# Nanobody mutations against a Faecalicoccus pleomorphus helix-turn-helix domain

The target was a helix-turn-helix domain from Faecalicoccus pleomorphus.

Target sequence: MLLNIDKKETGKQIRRIMDEKGYTCKDIQNYLSLSCVQTVYRWLDGTNLPTLDNLYALSKLMGKPLDAFVVGVYAPDYPSIHIKEKQIQFYYA

Starting nanobody: QVQLQESGGGLVQAGGSLRLSCAASAAISSFYRMGWYRQAPGKERAAAAAATRYGSGGAADSVKGRFTISRDNAKNTVYLQMNSLKPEDTAVYYCAADLDLRGDTKYWGQGTQVTVSS

Computed backbone of the complex, before any changes:
């Protein structure tokens, strides 16, 4: 079973935390010393992921654990015979 | 064009309190974030406190616990309650508004002087 990072949902999560903490994209650019603010826009719209270094800096700026920003995509782990209910989703390894 | 007008500055003794007001010419609910910056003589302008239209935000470490920001959407006014004032808080205080999450468009007030005597 392969796990991936969901770029779109991760971008939404970064935006949600920015709203919770009261930051603008310009604030992020200045704190991280990014050459252009479009780098932040590409994170929020799901085009790109922040690097690990950028995530570390966001974690320190916003007071959240590193993994609070990242949303994963988990493949469901279903039995071979299905019962039509959403509770089977909790079998993720 | 948005106009911001500060009021409530003045001279106060150390340990005292002041409440600054910032009246906006447009609905403050339309701005992502409003806040207060201050500039002491010979220093760069620095953020003091800010809050988004969702109520999130906070105060700078140097004033945390002493300054409180609040909003009154009905009056299109943002307040800064400053308690336990110190001589180090002496500065010109500016109201500012960020139009949206991007932070590209910021509006400023003219500033109001706060002087804290020892």
């Amino acid at each position: 079973m392969l796990l991936n990072i969901d770029k779109k949902e991760t971008g939404k999560q970064i935006r949600r935390i920015m709203d919770e903490k009261g930051y603008t994209c310009k604030d992020i650019q200045n704190y991280l010393s990014l050459s252009c603010v479009q780098t932040v826009y590409r994170w929020l719209d799901g085009t790109n992921l922040p690097t690990l270094d950028n995530l570390y800096a966001l974690s320190k700026l916003m007071g959240k654990p590193l993994d609070a920003f990242v949303v994963g995509v988990y493949a469901p782990d279903y039995p071979s015979i299905h019962i039509k209910e959403k509770q089977i989703q909790f079998y993720y390894a | 064009q948005v106009q911001l007008q500060e009021s409530g500055g003045g001279l106060v003794q150390a340990g005292g309190s002041l409440r600054l007001s910032c009246a906006a010419s447009a609905a403050i609910s339309s701005f992502y974030r409003m806040g207060w910056y201050r500039q002491a003589p010979g220093k760069e302008r620095a953020a003091a406190a800010a809050a988004t239209r969702y109520g999130s935000g906070g105060a700078a470490d140097s004033v945390k616990g002493r300054f409180t920001i609040s909003r009154d959407n009905a009056k299109n006014t943002v307040y800064l309650q400053m308690n336990s004032l110190k001589p180090e808080d002496t500065a010109v205080y500016y109201c500012a508004a960020d139009l949206d999450l991007r932070g590209d468009t910021k509006y400023w007030g003219q500033g109001t002087q706060v002087t804290v005597s020892s």

All structures and outcomes here were computed, and no affinity was measured.

## Design 1: Tyr32Ser, Tyr54Glu, Gly103Ile

With serine in place of the binder's Tyr32, glutamate in place of Tyr54 and isoleucine in place of Gly103, predicted binding deteriorated sharply from the starting nanobody, which served as the reference.

In CDR1, Tyr32 had hydrogen-bonded to target Asp19 and the backbone of Met18 and Tyr23. In CDR2, Tyr54 had rested against target Asp19, while Gly103 in CDR3 only grazed the surface. No reliable binding pose emerged. Serine's short reach and repulsion between glutamate and Asp19 were both plausible causes.

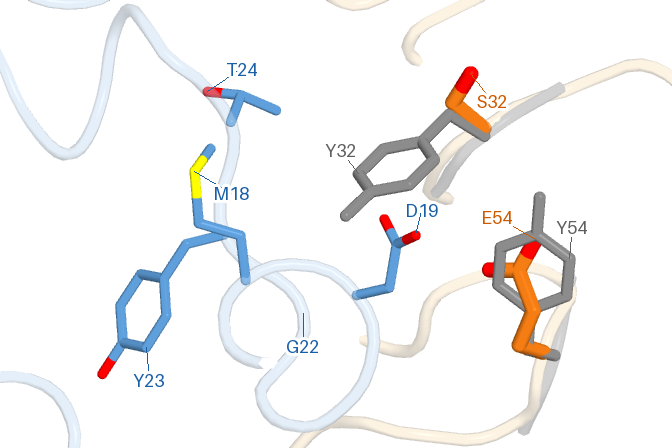
Serine in place of Tyr32 and glutamate in place of Tyr54, overlaid on the reference pose, with old side chains gray, new ones orange and target residues, including Met18, Asp19 and Tyr23, blue. Dashes in these pictures mark polar contacts in a single prediction; some don't hold up in repeat predictions, and the text doesn't count them.

## Design 2: Arg102Val

With valine in place of Arg102, the binder showed a large predicted loss in affinity relative to the reference.

Arg102, in CDR3, had lain against target Tyr41 and hydrogen-bonded to it, while its backbone paired with that of target Lys26. The variant could not be placed confidently. A short, branched valine probably could not cover the tyrosine ring as arginine had.

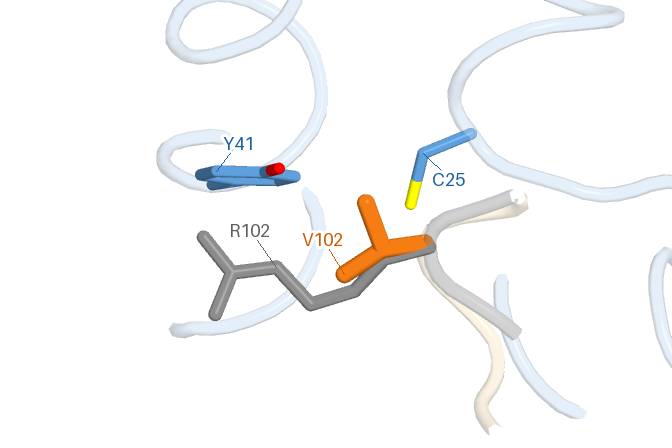
Valine in place of Arg102, beside target Cys25 and Tyr41.

## Design 3: Arg33His, Leu101Trp, Asp104Asn

The binder bearing histidine in place of Arg33, tryptophan in place of Leu101 and asparagine in place of Asp104 was predicted to engage far less tightly than the reference.

Arg33, in CDR1, had formed a salt bridge with target Asp27 and a hydrogen bond to the Gly22 backbone. In CDR3, Leu101 had touched target Arg15 and Met18, and Asp104 had hydrogen-bonded to target Tyr41. Mostly neutral histidine likely gave up the salt bridge, but with no dependable pose, the cause stayed open.

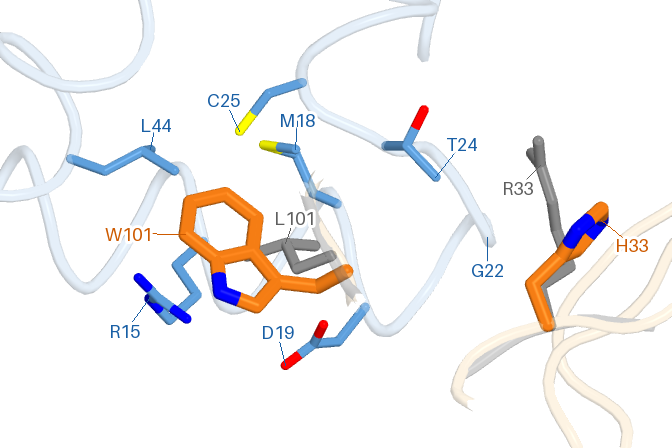
Tryptophan in place of Leu101 and histidine in place of Arg33, overlaid on the reference pose near target Arg15, Met18 and Gly22.

## Design 4: Asp98Glu

With glutamate in place of Asp98, contact with the target was expected to weaken greatly.

Asp98, in CDR3, had sat against target Thr24. The mutation kept the charge and added just one methylene, yet left no convincing complex, which suggested little room for extra length.

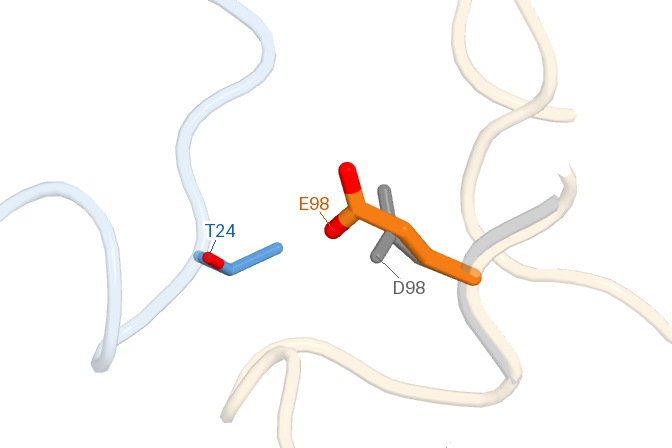
Glutamate in place of Asp98, overlaid on the reference pose beside target Thr24.

## Design 5: Tyr32Phe, Arg33Gln, Leu101Met

The mutations were phenylalanine in place of Tyr32, glutamine in place of Arg33 and methionine in place of Leu101. The modelled hold on the target became far looser.

Phenylalanine lacked the hydroxyl available for bonding around target Asp19, and glutamine lacked the charge that had paired with target Asp27. Either loss could have mattered, as could the methionine, and there was no trustworthy pose to decide from.

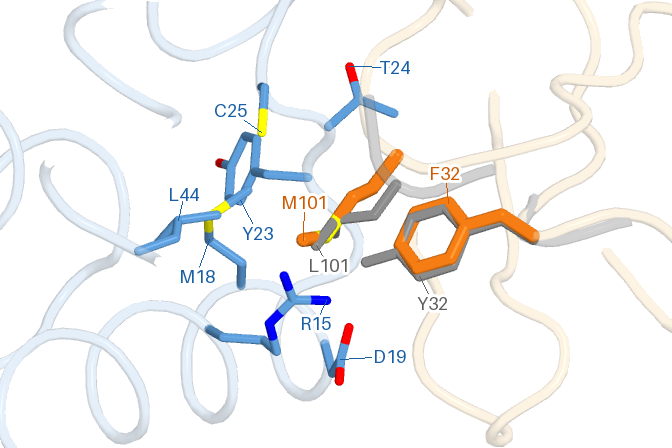
Methionine in place of Leu101 and phenylalanine in place of Tyr32, overlaid on the reference pose near target Arg15, Met18 and Asp19.

## Design 6: Tyr32His, Arg102Trp, Asp104Trp

Predicted affinity dropped steeply with histidine in place of Tyr32 and tryptophan in place of both Arg102 and Asp104.

Both replaced CDR3 residues had hydrogen-bonded to target Tyr41. Two bulky indoles may have crowded that spot, although the pose was unresolved and the histidine's share unknown.

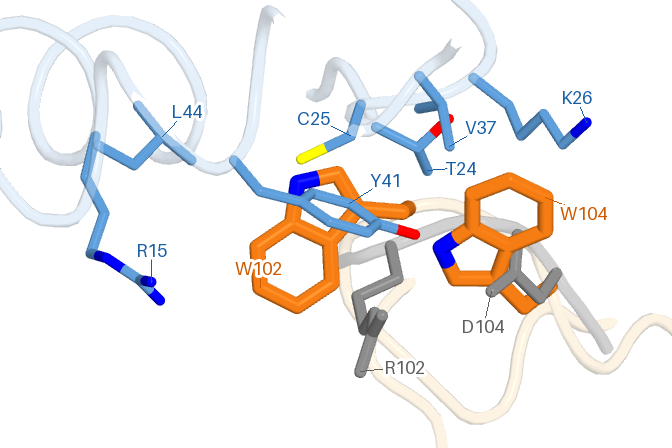
Tryptophan in place of Arg102 and Asp104, overlaid on the reference pose near target Lys26, Val37 and Tyr41.

## Design 7: Ile28Leu, Leu101Pro, Arg102Tyr

With leucine in place of Ile28, proline in place of Leu101 and tyrosine in place of Arg102, computed binding deteriorated.

Binder position 28 had no lasting contact either way. Pro101 and Tyr102 kept the backbone hydrogen bonds to target Cys25 and Lys26, and the new ring lay against Cys25 and Tyr41. However, position 101 lost target Met18, and binder Ser56 let go of target Asp19 and Glu20. Those losses may have outweighed a new hydrogen bond from the proline's backbone to target Arg15.

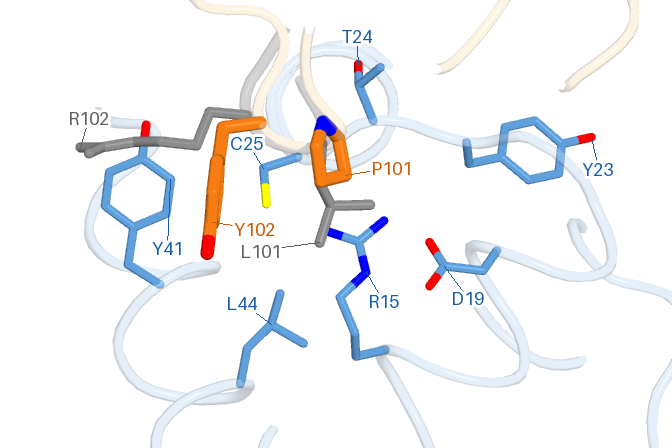
Proline in place of Leu101 and tyrosine in place of Arg102, near target Arg15, Cys25 and Tyr41.

## Design 8: Tyr32Pro, Tyr54Ser, Arg102Lys

Proline in place of Tyr32, serine in place of Tyr54 and lysine in place of Arg102 brought a large predicted loss in affinity.

Both aromatic residues that had met target Asp19 were gone, and no clear binding mode remained. Lysine preserved the charge at 102 but lacked the flat guanidinium group, which may have suited target Tyr41 better.

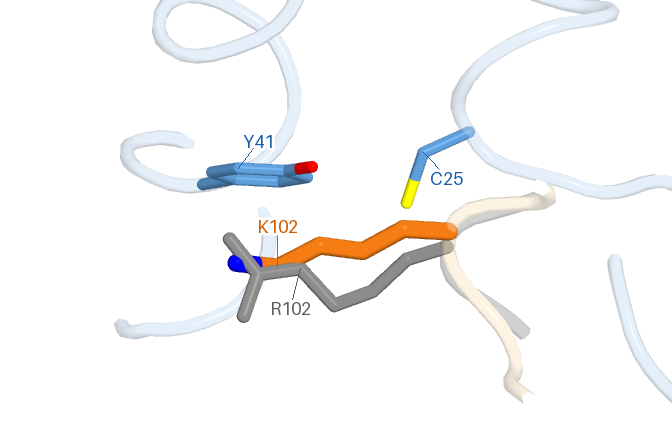
Lysine in place of Arg102, overlaid on the reference pose beside target Cys25 and Tyr41.

## Design 9: Tyr32Ser, Ser56Ile, Asp104Gly

The binder carrying serine in place of Tyr32, isoleucine in place of Ser56 and glycine in place of Asp104 was modelled to bind much less tightly than the reference.

Ser56, in CDR2, had hydrogen-bonded to the backbone of target Asp19, so these mutations replaced a hydrogen-bonding residue in every CDR. That might explain why no reliable pose was found.

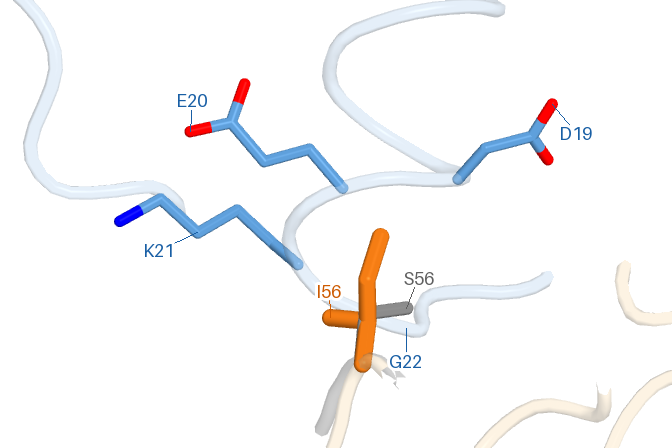
Isoleucine in place of Ser56, overlaid on the reference pose near target Asp19 and Glu20.

## Design 10: Ser56Pro, Gly57Arg, Leu101Tyr

With proline in place of Ser56, arginine in place of Gly57 and tyrosine in place of Leu101, contact was expected to strengthen. This design became the reference.

Tyr101 kept the packing against target Arg15 and the backbone bond to Cys25, and traded Met18 for packing against Cys25 and Leu44. Pro56 made no stable contact, but Arg57 hydrogen-bonded to the target's Glu20 backbone and leaned on Lys21, both of which glycine had only brushed. Binder Tyr32 engaged target Asp19 more fully, while binder Thr52 eased off target Gly22. Wider coverage plausibly helped, though no single mutation could be credited.

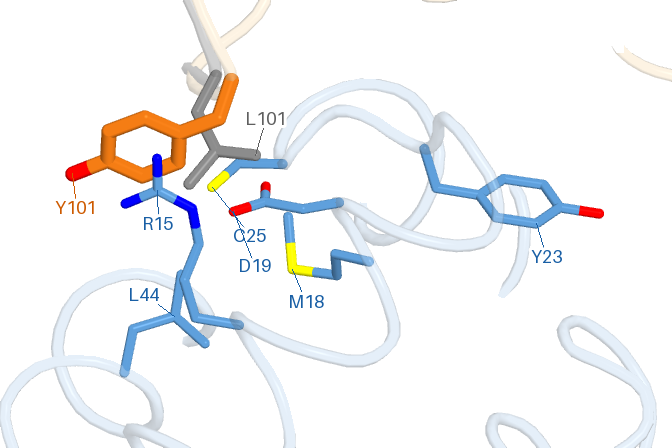
Tyrosine in place of Leu101, near target Arg15, Cys25 and Leu44.

## Design 11: Arg57Trp

The mutation was tryptophan in place of Arg57. The predicted hold was neither tighter nor looser, so arginine stayed.

Tryptophan gave up the bond to target Glu20, bonded instead to the backbone of Lys21 and Gly22, and lay against Gly22 and Tyr23. Moving the contacts from the helix end toward the loop appeared to be an even trade.

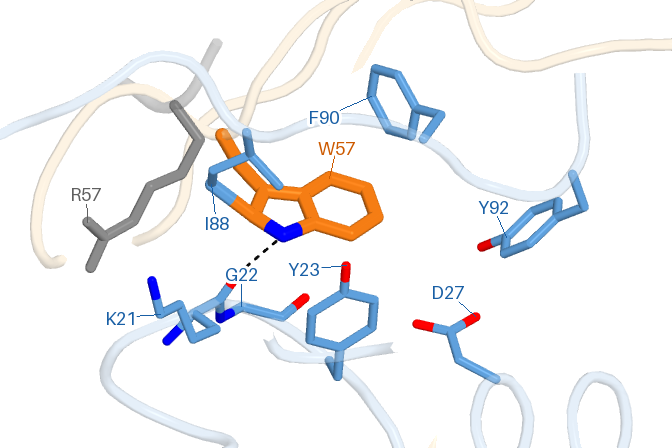
Tryptophan in place of Arg57 near target Lys21, Gly22 and Tyr23, with the old binder overlaid on the new pose.

## Design 12: Tyr32Ile, Tyr101Phe, Gly103Asp

Predicted affinity fell far below the reference with isoleucine in place of Tyr32, phenylalanine in place of Tyr101 and aspartate in place of Gly103.

Isoleucine's side chain could not reproduce hydrogen bonds around target Asp19, and phenylalanine dropped a hydroxyl. Aspartate added bulk and charge where glycine had skimmed target Thr24 and Lys26. Without a credible pose, these effects could not be separated.

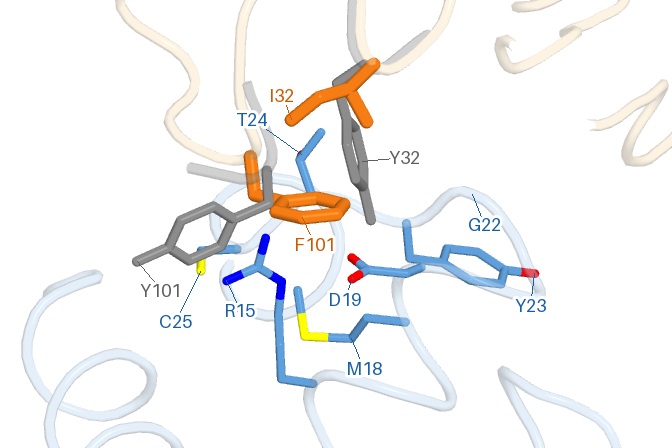
Phenylalanine in place of Tyr101 and isoleucine in place of Tyr32, overlaid on the reference pose near target Arg15, Asp19 and Cys25.

## Design 13: Arg102Gly

Modelled binding deteriorated with glycine in place of Arg102.

The backbone bond to target Lys26 survived, but the side chain covering target Tyr41 was gone. Binder Asp104 also lost its bond to Tyr41, and binder Tyr32 its bond to the target's Asp19 backbone. Binder Tyr101 picked up contact with Tyr41, apparently too little to compensate. As with valine, the result pointed to a role for the arginine side chain.

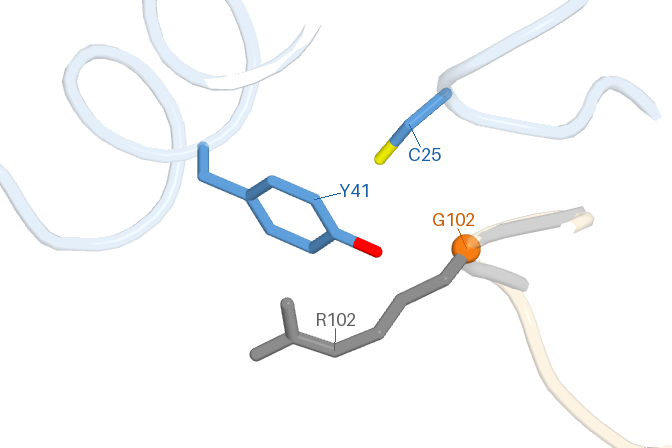
Glycine in place of Arg102, beside target Cys25 and Tyr41.

## Design 14: Tyr32His

With histidine in place of Tyr32, predicted affinity was roughly level with the reference, and tyrosine was kept.

Histidine retained the hydrogen bond to the target's Tyr23 backbone and sat against Asp19 and Gly22, but lost the bonds to Met18 and Asp19. Binder Arg57 gained contact with target Tyr23, and the Gly103 backbone bonded to target Lys26, while Asp104 released target Tyr41. A smaller polar ring seemed adequate here, perhaps helped by those gains.

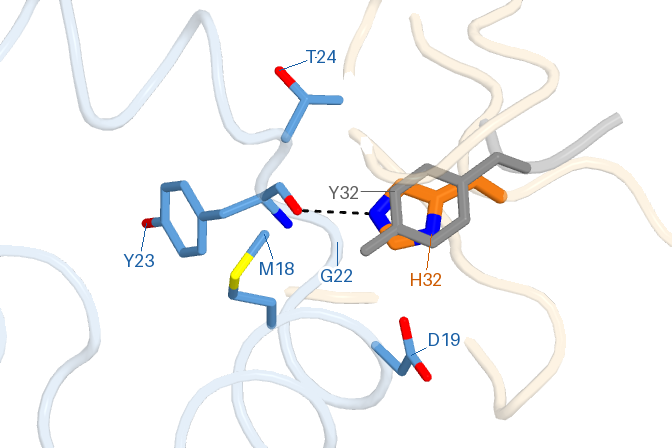
Histidine in place of Tyr32, near target Asp19, Gly22 and Tyr23.

## Design 15: Arg57Ile

The binder with isoleucine in place of Arg57 was predicted to engage more tightly, and became the reference.

Isoleucine lost the hydrogen bond to target Glu20 but packed against both Lys21 and Gly22. A compact nonpolar group may have fitted the exposed glycine and the lysine's aliphatic stem better than arginine or the bulkier tryptophan, despite their hydrogen bonds.

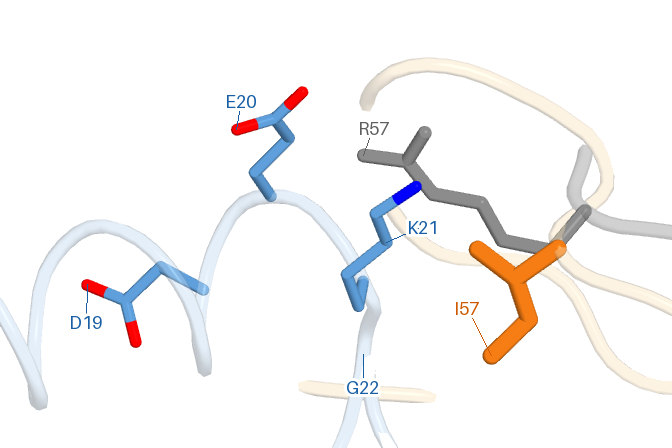
Isoleucine in place of Arg57, near target Glu20, Lys21 and Gly22.

## Design 16: Thr52Glu

With glutamate in place of Thr52, contact was expected to weaken severely.

Thr52, in CDR2, had only grazed target Gly22, so lost contacts did not explain the absence of a convincing pose. Crowding, or repulsion from target Asp19 and Glu20, was possible.

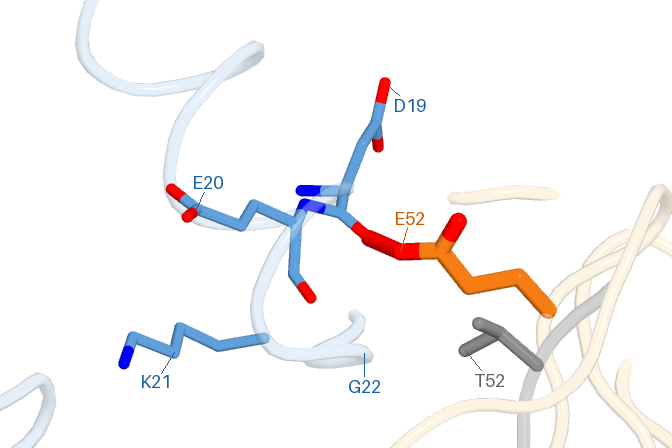
Glutamate in place of Thr52, near target Asp19, Glu20 and Gly22.

## Design 17: Arg33Met, Tyr101Ala, Arg102Phe

The mutations were methionine in place of Arg33, alanine in place of Tyr101 and phenylalanine in place of Arg102. The computed hold was much looser.

Methionine could not form the salt bridge to target Asp27, and alanine was probably too small to span target Arg15, Cys25 and Leu44. The pose was too uncertain to tell whether phenylalanine still met target Tyr41.

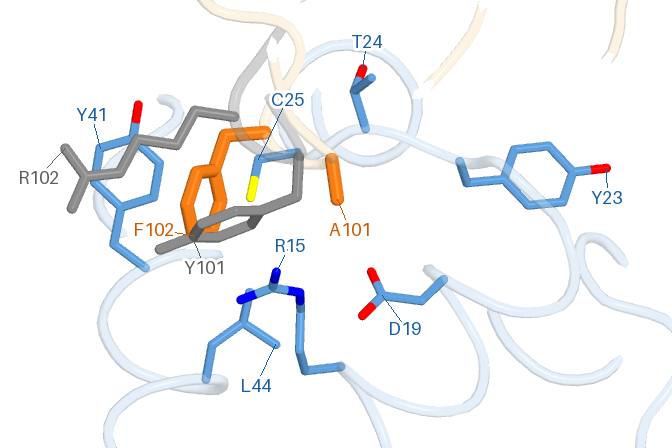
Alanine in place of Tyr101 and phenylalanine in place of Arg102, overlaid on the reference pose near target Arg15, Tyr41 and Leu44.

## What the predictions favored

Design 15 was the best overall, with a confidently modelled interface and far better predicted binding than the start. It carried proline in place of Ser56, isoleucine in place of Gly57 and tyrosine in place of Leu101.

Final sequence: QVQLQESGGGLVQAGGSLRLSCAASAAISSFYRMGWYRQAPGKERAAAAAATRYGPIGAADSVKGRFTISRDNAKNTVYLQMNSLKPEDTAVYYCAADLDYRGDTKYWGQGTQVTVSS

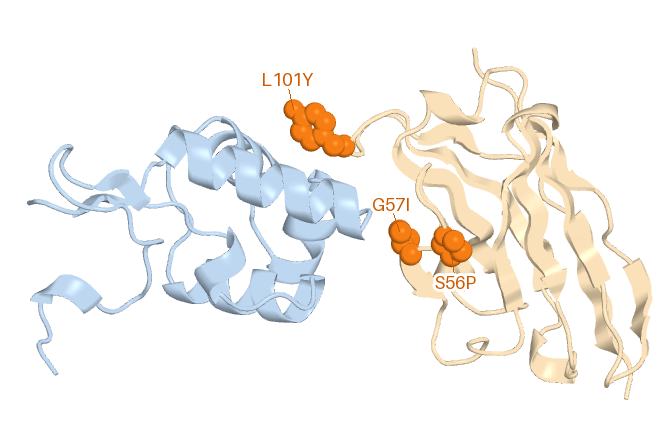
The final complex, with the target pale blue, the binder pale orange and side chains that differ from the start as orange spheres.

The predictions favored a binder that gripped the target's Gly22 to Thr24 loop and the helices around it. In CDR1, that meant a hydrogen-bonding ring at 32 (tyrosine, with histidine comparable when tested alone) and Arg33 opposite target Asp27, although that arginine was never mutated by itself. In CDR2, compact, nonpolar isoleucine at 57 did best against target Lys21 and Gly22. In CDR3, the favored set was a short aspartate at 98 beside target Thr24, tyrosine at 101 reaching target Arg15 and Leu44, and arginine at 102 over target Tyr41. The backbones of 101 and 102 paired with target Cys25 and Lys26.

The clearest things to avoid were glutamate at 52 or 98 and valine or glycine at 102, each of which lowered predicted binding on its own. Designs lacking a polar ring at 32 or the arginine at 33 also fared badly, though always with other mutations present.